An arginine on a strand of the target sits at the heart of this binding site, offering a binder a positive charge, a long side chain to lie against and a backbone open to hydrogen bonding. The target is the autoproteolytic subunit of translesion error-prone DNA polymerase V from Flavobacterium, possibly a single domain of it, and the binder is a 90-residue minibinder. All structures and binding outcomes here are computed, and none has been measured in an experiment.

Target sequence: MDIPFFPDGVSAGFPSPADDYCEQTISLDTEVFGNAPFTKFCVRVTGTSMKDAGIDHGDIVVVDKGIEPADHDIAVCVLNGEFTLKRLKVEKDSLWLLPENNQFKPIPIPKDADFEVWGIVTHTLKYHRKRK

Starting binder sequence: PPPASEVALEIYELIQAKRYREALRRIRRLGRRLRGSPEFSYSLSVISFLRGVVEAGDDEEEAEYWAGFAAYNARVLVEALRAAERRARQ

The two are predicted to dock like this:
Amino acid sequence: MDIPFFPDGVSAGFPSPADDYCEQTISLDTEVFGNAPFTKFCVRVTGTSMKDAGIDHGDIVVVDKGIEPADHDIAVCVLNGEFTLKRLKVEKDSLWLLPENNQFKPIPIPKDADFEVWGIVTHTLKYHRKRK
Amino acid sequence: PPPASEVALEIYELIQAKRYREALRRIRRLGRRLRGSPEFSYSLSVISFLRGVVEAGDDEEEAEYWAGFAAYNARVLVEALRAAERRARQ
């Protein structure tokens, strides 16, 4: 579904001239899923461990299984049978799961841990109106 | 065991009937059956949205918001499983 798109942007701090006419469109399906929709899925976020990365309880994240996990990626992981959302810290001889919230502690991942990266977070969908 | 796509369709029907806790129990069971398959990730989506419905409690507007995502992704799961089952027969 194509919707109007204003590529010149709007100022968050200062007024911007508005165009009287927009000829461009965007498809969110294309921008978010691209050409490989079968590698992507969405999940609802629970908890607050990623709040300083702009991911809050009740947000939806888009996760891509086709992306090779790398240092600094935000990933959906399974650790010891439990689902978790964290930033990856990949070092020469170690792997850490980093929260983006100082009330939580980094988690070291031993080489023999029951651990798997299910996918890399590419987008967060945040609903700003009151629902709750 | 019944085909996974038929179980997924029953789960969709439970969501549409507002039997959310039963749908959640069933999708968790189906998800365990789907581990290791490409379709497993769609079961995670349905689970995560149904948890949102249950968490909403008496807030019917919030519950219906998450139930919409749960139902949509349950249909996606049905179609993905049907496609996989057709490929397995060839």

The arginine is Arg44, on the same target strand as Phe41, Cys42 and Val43. The binder's third helix lies along this strand, while its fourth reaches target Ile60 and Arg131. Each mutant is made from, and compared with, the parent sequence, meaning the best design so far.

## Mutant 1: position 41

How is binding affected by changing binder serine 41 to glycine?

Prediction: Positively. The serine, in the loop before the third helix, rests against target Phe41, whereas glycine only grazes target Phe41 and Trp118. These contacts do not explain the gain, though glycine's flexible backbone may help the loop settle. Gly41 joins the parent sequence.

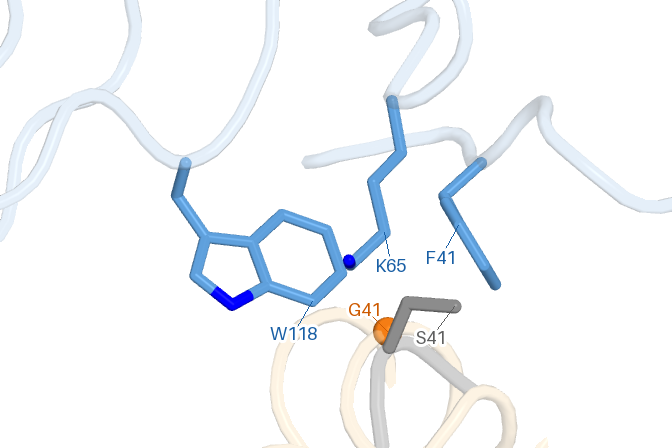
Binder serine 41 to glycine, with the old side chain in gray, the new residue in orange and target Phe41, Lys65 and Trp118 in blue. Only one of the repeated predictions is pictured each time, with dashes for its possible hydrogen bonds; a bond that most other predictions lack is treated as absent in the text.

## Mutant 2: positions 40 and 61

What is the effect on binding, of changing binder phenylalanine 40 to leucine and glutamate 61 to threonine?

Prediction: Positive. In the loop, Leu40 keeps the hydrophobic contact that phenylalanine makes with target Trp118. On the fourth helix, Glu61 lies against target Lys132, and Thr61 meets Arg131 as well. This mutant alone cannot assign the credit, and both changes are carried forward.

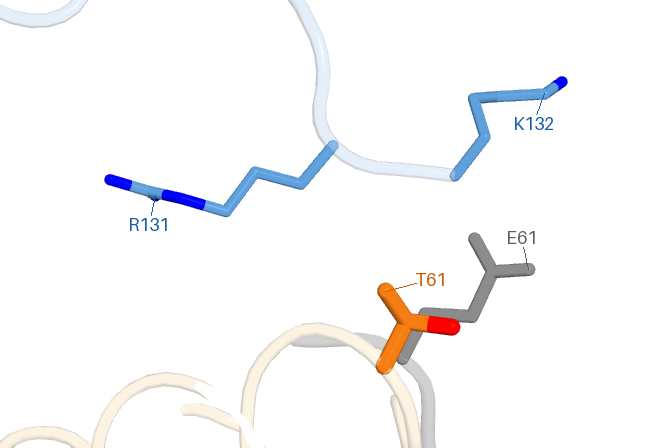
Binder glutamate 61 to threonine, beside target Arg131 and Lys132.

## Mutant 3: position 73

Does changing binder asparagine 73 to tyrosine sacrifice binding strength?

Prediction: No, modelled strength improves. The asparagine, on the fourth helix, has no lasting contact with the target. Tyrosine presses against target Phe41 and Cys42 and hydrogen bonds to the Cys42 backbone, so its long, hydroxyl-tipped ring appears to span a gap. Elsewhere, the backbone of binder Pro38 gains a hydrogen bond to target Lys65, and binder Phe49 reaches target Val43. Tyr73 is kept.

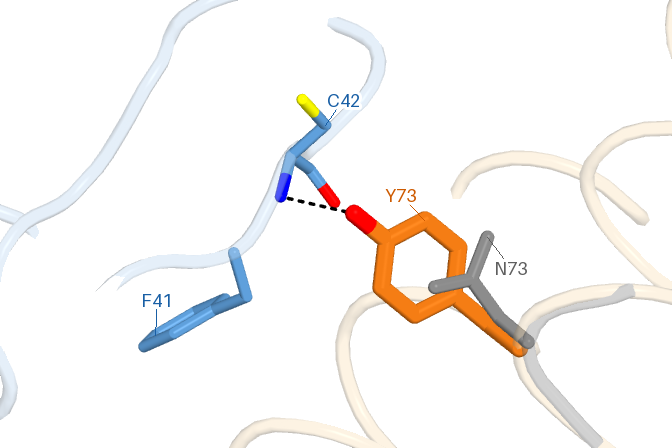
Binder asparagine 73 to tyrosine, with target Phe41 and Cys42.

## Mutant 4: position 48

Binder serine 48 to alanine: good idea or bad idea for binding?

Prediction: Bad idea; computed binding drops sharply. Ser48, on the third helix, fits against target Val43 and Arg44 and hydrogen bonds to the Arg44 backbone. With alanine, the binder cannot be placed reliably on the target. Alanine lacks only the hydroxyl, which suggests that this hydrogen bond helps anchor the helix to the strand. Ser48 stays.

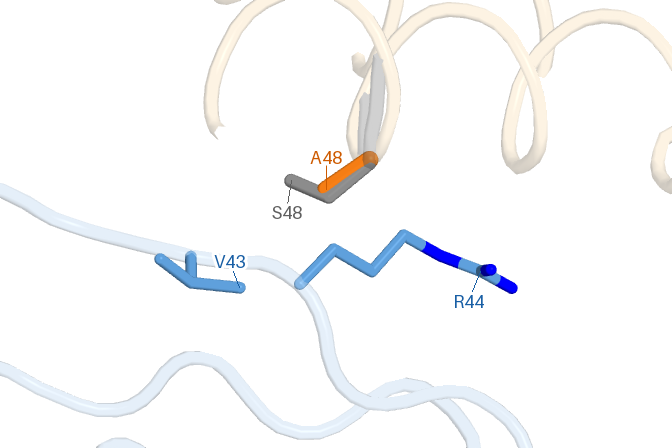
Binder serine 48 to alanine, overlaid on the parent's pose near target Val43 and Arg44.

## Mutant 5: positions 38 and 73

How is binding affected by changing binder proline 38 to arginine and tyrosine 73 to methionine?

Prediction: Very negatively. Arg38 keeps the loop's backbone hydrogen bond to target Lys65, but Met73 loses the tyrosine's hold on target Phe41 and Cys42. Binder Tyr42 also parts from target Phe41, and binder Phe49 from target Val43. The contacts point toward the missing ring and hydroxyl at position 73, although the two changes are not separated here. Neither is kept.

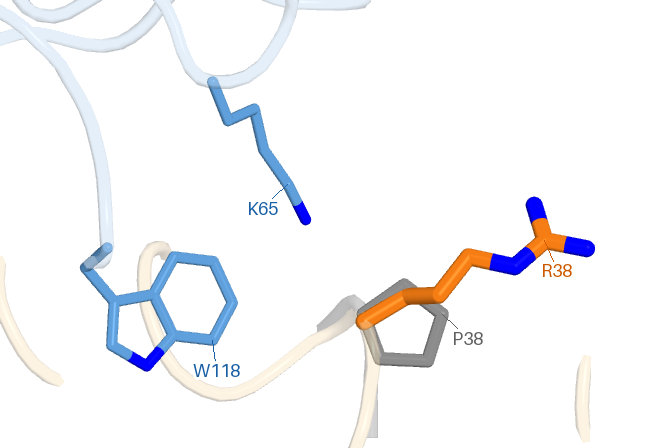
Binder proline 38 to arginine, with target Lys65 and Trp118.

## Mutant 6: position 40

What is the effect on binding of changing binder leucine 40 back to phenylalanine?

Prediction: Neutral. Either hydrophobic side chain sits against target Phe83 and Trp118. Binder Arg35 gains a salt bridge with target Glu116, while binder Leu44 loses touch with target Val43. The tie hints that Thr61 accounts for the gain in mutant 2, though the parent has since acquired Tyr73. The parent sequence keeps Leu40.

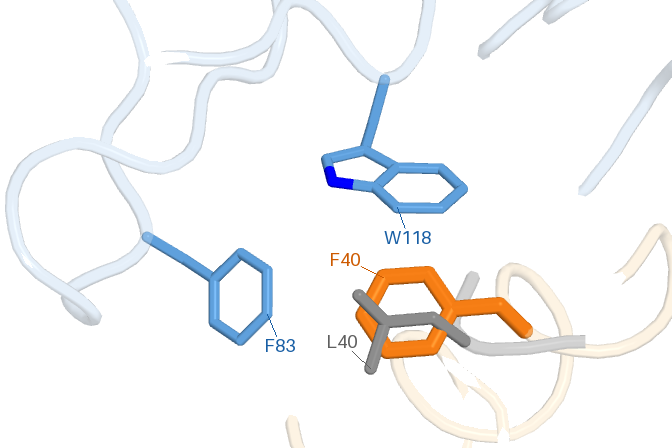
Binder leucine 40 to phenylalanine, beside target Phe83 and Trp118.

## Mutant 7: position 73

Does changing binder tyrosine 73 to serine sacrifice binding strength?

Prediction: Yes, a great deal of modelled strength is lost. The contacts with target Phe41 and Cys42 disappear, backbone hydrogen bond included, and binder Phe49 again leaves target Val43. Serine has a hydroxyl but presumably lacks the reach to use it. Since asparagine and methionine also fail to engage the target, the position seems to reward tyrosine's combination of length, ring and hydroxyl. Tyr73 remains.

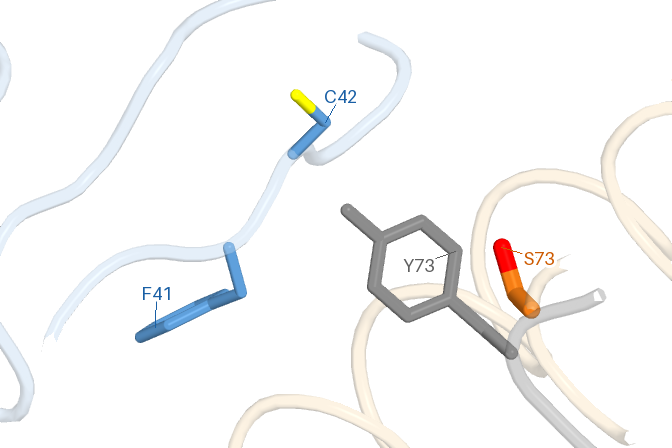
Binder tyrosine 73 to serine, with target Phe41 and Cys42.

## Mutant 8: position 44

Is changing binder leucine 44 to isoleucine a good idea or a bad idea for binding?

Prediction: Neither, really. Expected binding holds about steady. Leu44, on the third helix, nestles against target Val43 and Phe83, and isoleucine keeps both while adding Trp118. This hydrophobic patch seems to accept either branching pattern in a nonpolar side chain of this size. Leu44 is retained.

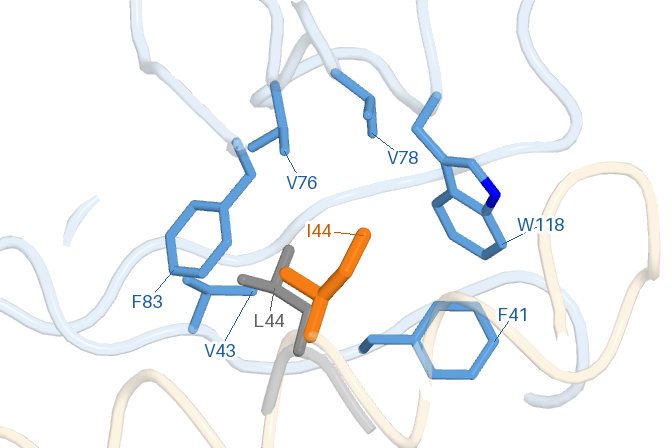
Binder leucine 44 to isoleucine, among target residues including Val43, Phe83 and Trp118.

## Mutant 9: position 55

How is binding affected by changing binder glutamate 55 to alanine?

Prediction: Negatively, by a wide margin. From the third helix, Glu55 forms a salt bridge with target Arg44 and both touches and hydrogen bonds to target His57. Short, uncharged alanine maintains none of this. The likely cost is the carboxylate, which complements the arginine's charge while also engaging the histidine. The change is discarded.

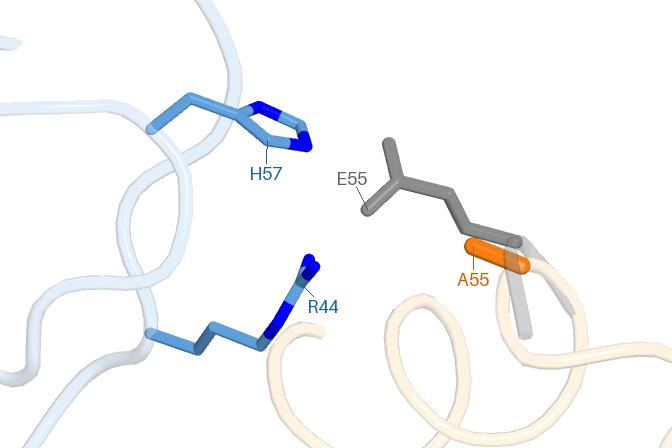
Binder glutamate 55 to alanine, with target Arg44 and His57.

## Mutant 10: position 42

What, is the effect on binding of changing binder tyrosine 42 to proline?

Prediction: Negative. Both residues contact target Phe41 from the start of the third helix, but in the mutant binder Leu44 no longer meets target Val43. Proline offers less surface than an aromatic ring and constrains the backbone, so it may shift this end of the helix. Tyr42 stays in the parent sequence.

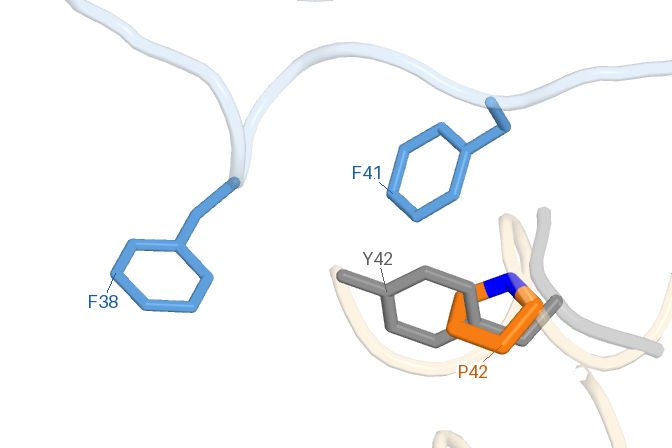
Binder tyrosine 42 to proline, near target Phe38 and Phe41.

## Mutant 11: positions 55 and 62

Does changing binder glutamate 55 to valine and glutamate 62 to tryptophan sacrifice binding strength?

Prediction: Yes, computed strength falls steeply. In the parent, Glu55 pairs with target Arg44 and His57, and Glu62, on the fourth helix, forms a salt bridge with target Arg131. The mutant has no dependable bound arrangement, and neither new side chain can balance an arginine's charge. Mutant 9 suggests that losing Glu55 could be enough, leaving the cost of Trp62 unknown. Both glutamates remain.

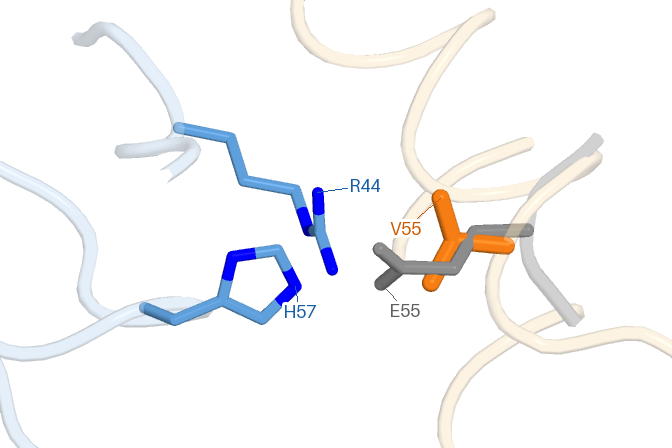
Binder glutamate 55 to valine, superimposed on the parent's pose beside target Arg44 and His57.

## Mutant 12: position 49

Binder phenylalanine 49 to aspartate: good or bad idea for binding?

Prediction: Bad idea; expected affinity plunges. Phe49, on the third helix, covers target Cys42, Val43, Arg44 and Ile60, whereas the aspartate mutant finds no convincing position on the target. Replacing a large ring with a small charged group probably removes central packing and forces a charge away from water. Phe49 is retained.

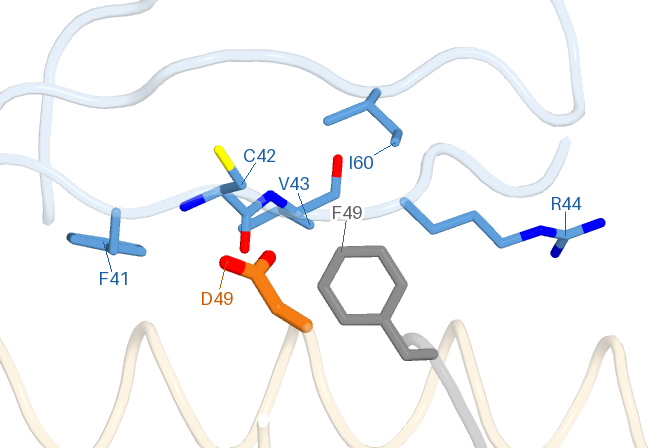
Binder phenylalanine 49 to aspartate, overlaid on the parent's pose with target Phe41 through Arg44 and Ile60.

## Mutant 13: position 52

How is binding affected by changing binder glycine 52 to leucine?

Prediction: Negatively, and severely so. Gly52, on the third helix, only brushes target Arg44, and with leucine the binder's placement becomes uncertain. Light contact need not mean spare room: the absence of a side chain may be what lets the arginine lie close to the helix. The parent sequence keeps Gly52.

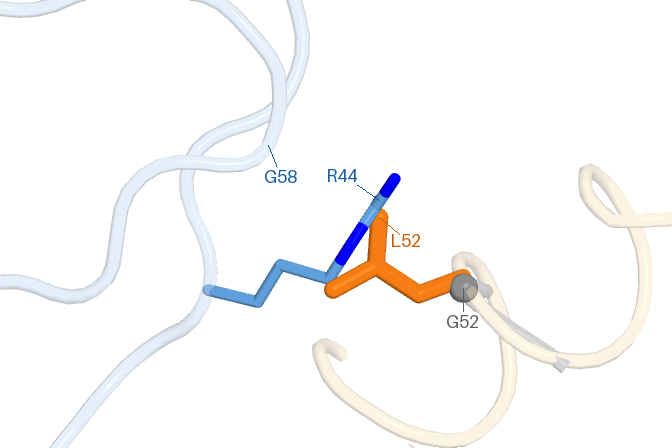
Binder glycine 52 to leucine, placed on the parent's pose near target Arg44 and Gly58.

## Mutant 14: positions 40 and 69

What is the effect on binding of changing binder leucine 40 to proline and phenylalanine 69 to leucine?

Prediction: Positive. Leu40 rests on target Phe83 and Trp118, while Pro40 merely skims target Phe38, Phe41, Lys65 and Trp118. On the fourth helix, Leu69 has only a faint version of the phenylalanine's contact with target Ile60. Lighter contacts do not explain the gain. Proline may stiffen the loop, or leucine may ease crowding, but neither change is tested alone. Both enter the parent sequence.

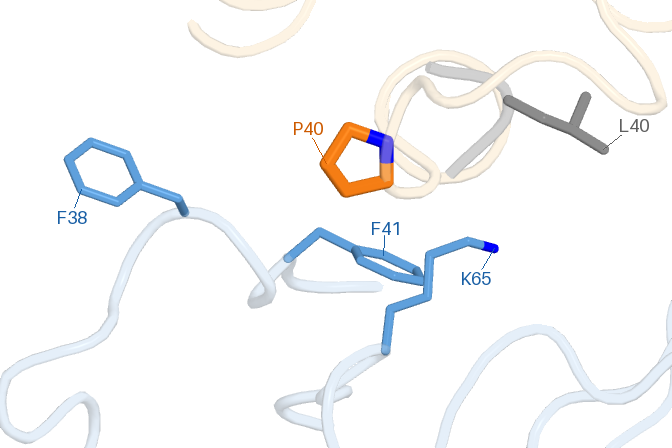
Binder leucine 40 to proline, with the earlier binder overlaid on the new pose near target Phe38, Phe41 and Lys65.

## Mutant 15: positions 44 and 49

Is binding strength sacrificed by changing binder leucine 44 to glutamate and phenylalanine 49 to leucine?

Prediction: Yes, modelled strength suffers greatly. In the parent, Leu44 contacts target Val43, Phe83 and Trp118, and Phe49 spans target Cys42 through Arg44 and Ile60. The mutant yields no trustworthy complex. Glutamate would bring a charge into a hydrophobic patch, and leucine would fill less space than phenylalanine, so either or both could be responsible. Neither is carried forward.

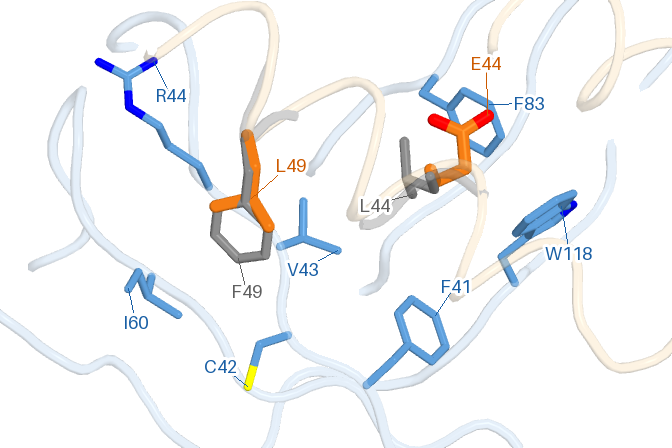
Binder leucine 44 to glutamate and phenylalanine 49 to leucine, overlaid on the parent's pose with target Phe41 through Arg44, Ile60, Phe83 and Trp118.

## Mutant 16: position 16

Binder glutamine 16 to glutamate: good idea or bad idea for binding?

Prediction: Neither; computed binding is about the same. This position is on the first helix, where neither residue makes sustained contact with the target, so the added charge probably has little to act on. Gln16 stays.

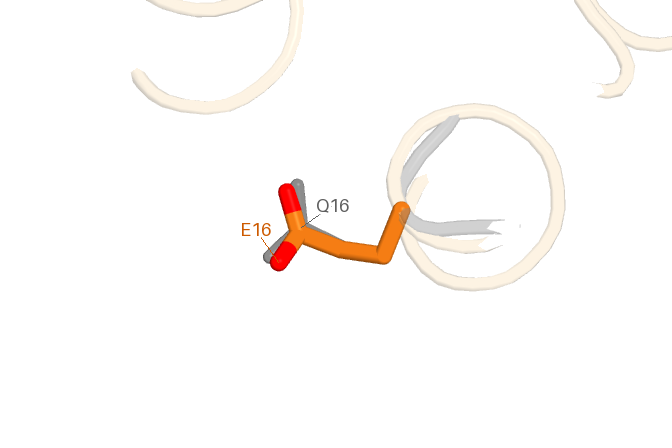
Binder glutamine 16 to glutamate, with no target residue near enough to be drawn.

## What the predictions favor

The best design overall is mutant 14, which carries Pro40, Gly41, Thr61, Leu69 and Tyr73. It is predicted to bind far better than the starting design, and its interface is modelled with confidence.

Final binder sequence: PPPASEVALEIYELIQAKRYREALRRIRRLGRRLRGSPEPGYSLSVISFLRGVVEAGDDETEAEYWAGLAAYYARVLVEALRAAERRARQ

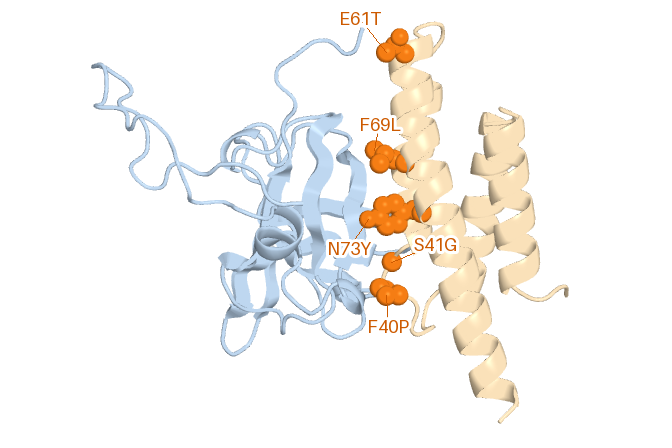
The final complex, with the target in pale blue, the binder in pale orange and the side chains that differ from the start as orange spheres.

Around target Arg44, the predictions favor a closely fitted binder helix: a serine hydroxyl at position 48 for the strand's backbone, a large nonpolar ring at 49, glycine at 52, apparently for clearance, and glutamate at 55 for the arginine's charge and for target His57. Toward target Phe41 and Cys42, they favor tyrosine at binder position 73, and tyrosine over proline at 42. The patch of target Val43, Phe83 and Trp118 suits leucine or isoleucine at binder position 44.

Binder Ser45, Glu62, Tyr65 and Trp66 also contact the target in both the starting and final models, though none is changed on its own. Binder position 40 is more forgiving, accepting phenylalanine, leucine or, alongside Leu69, proline, and glycine is preferred to serine at 41. The predictions argue against putting charges on the hydrophobic contacts, adding bulk at binder position 52, removing the polar groups of Ser48 or Glu55, and trading Tyr73 for a smaller, nonaromatic side chain.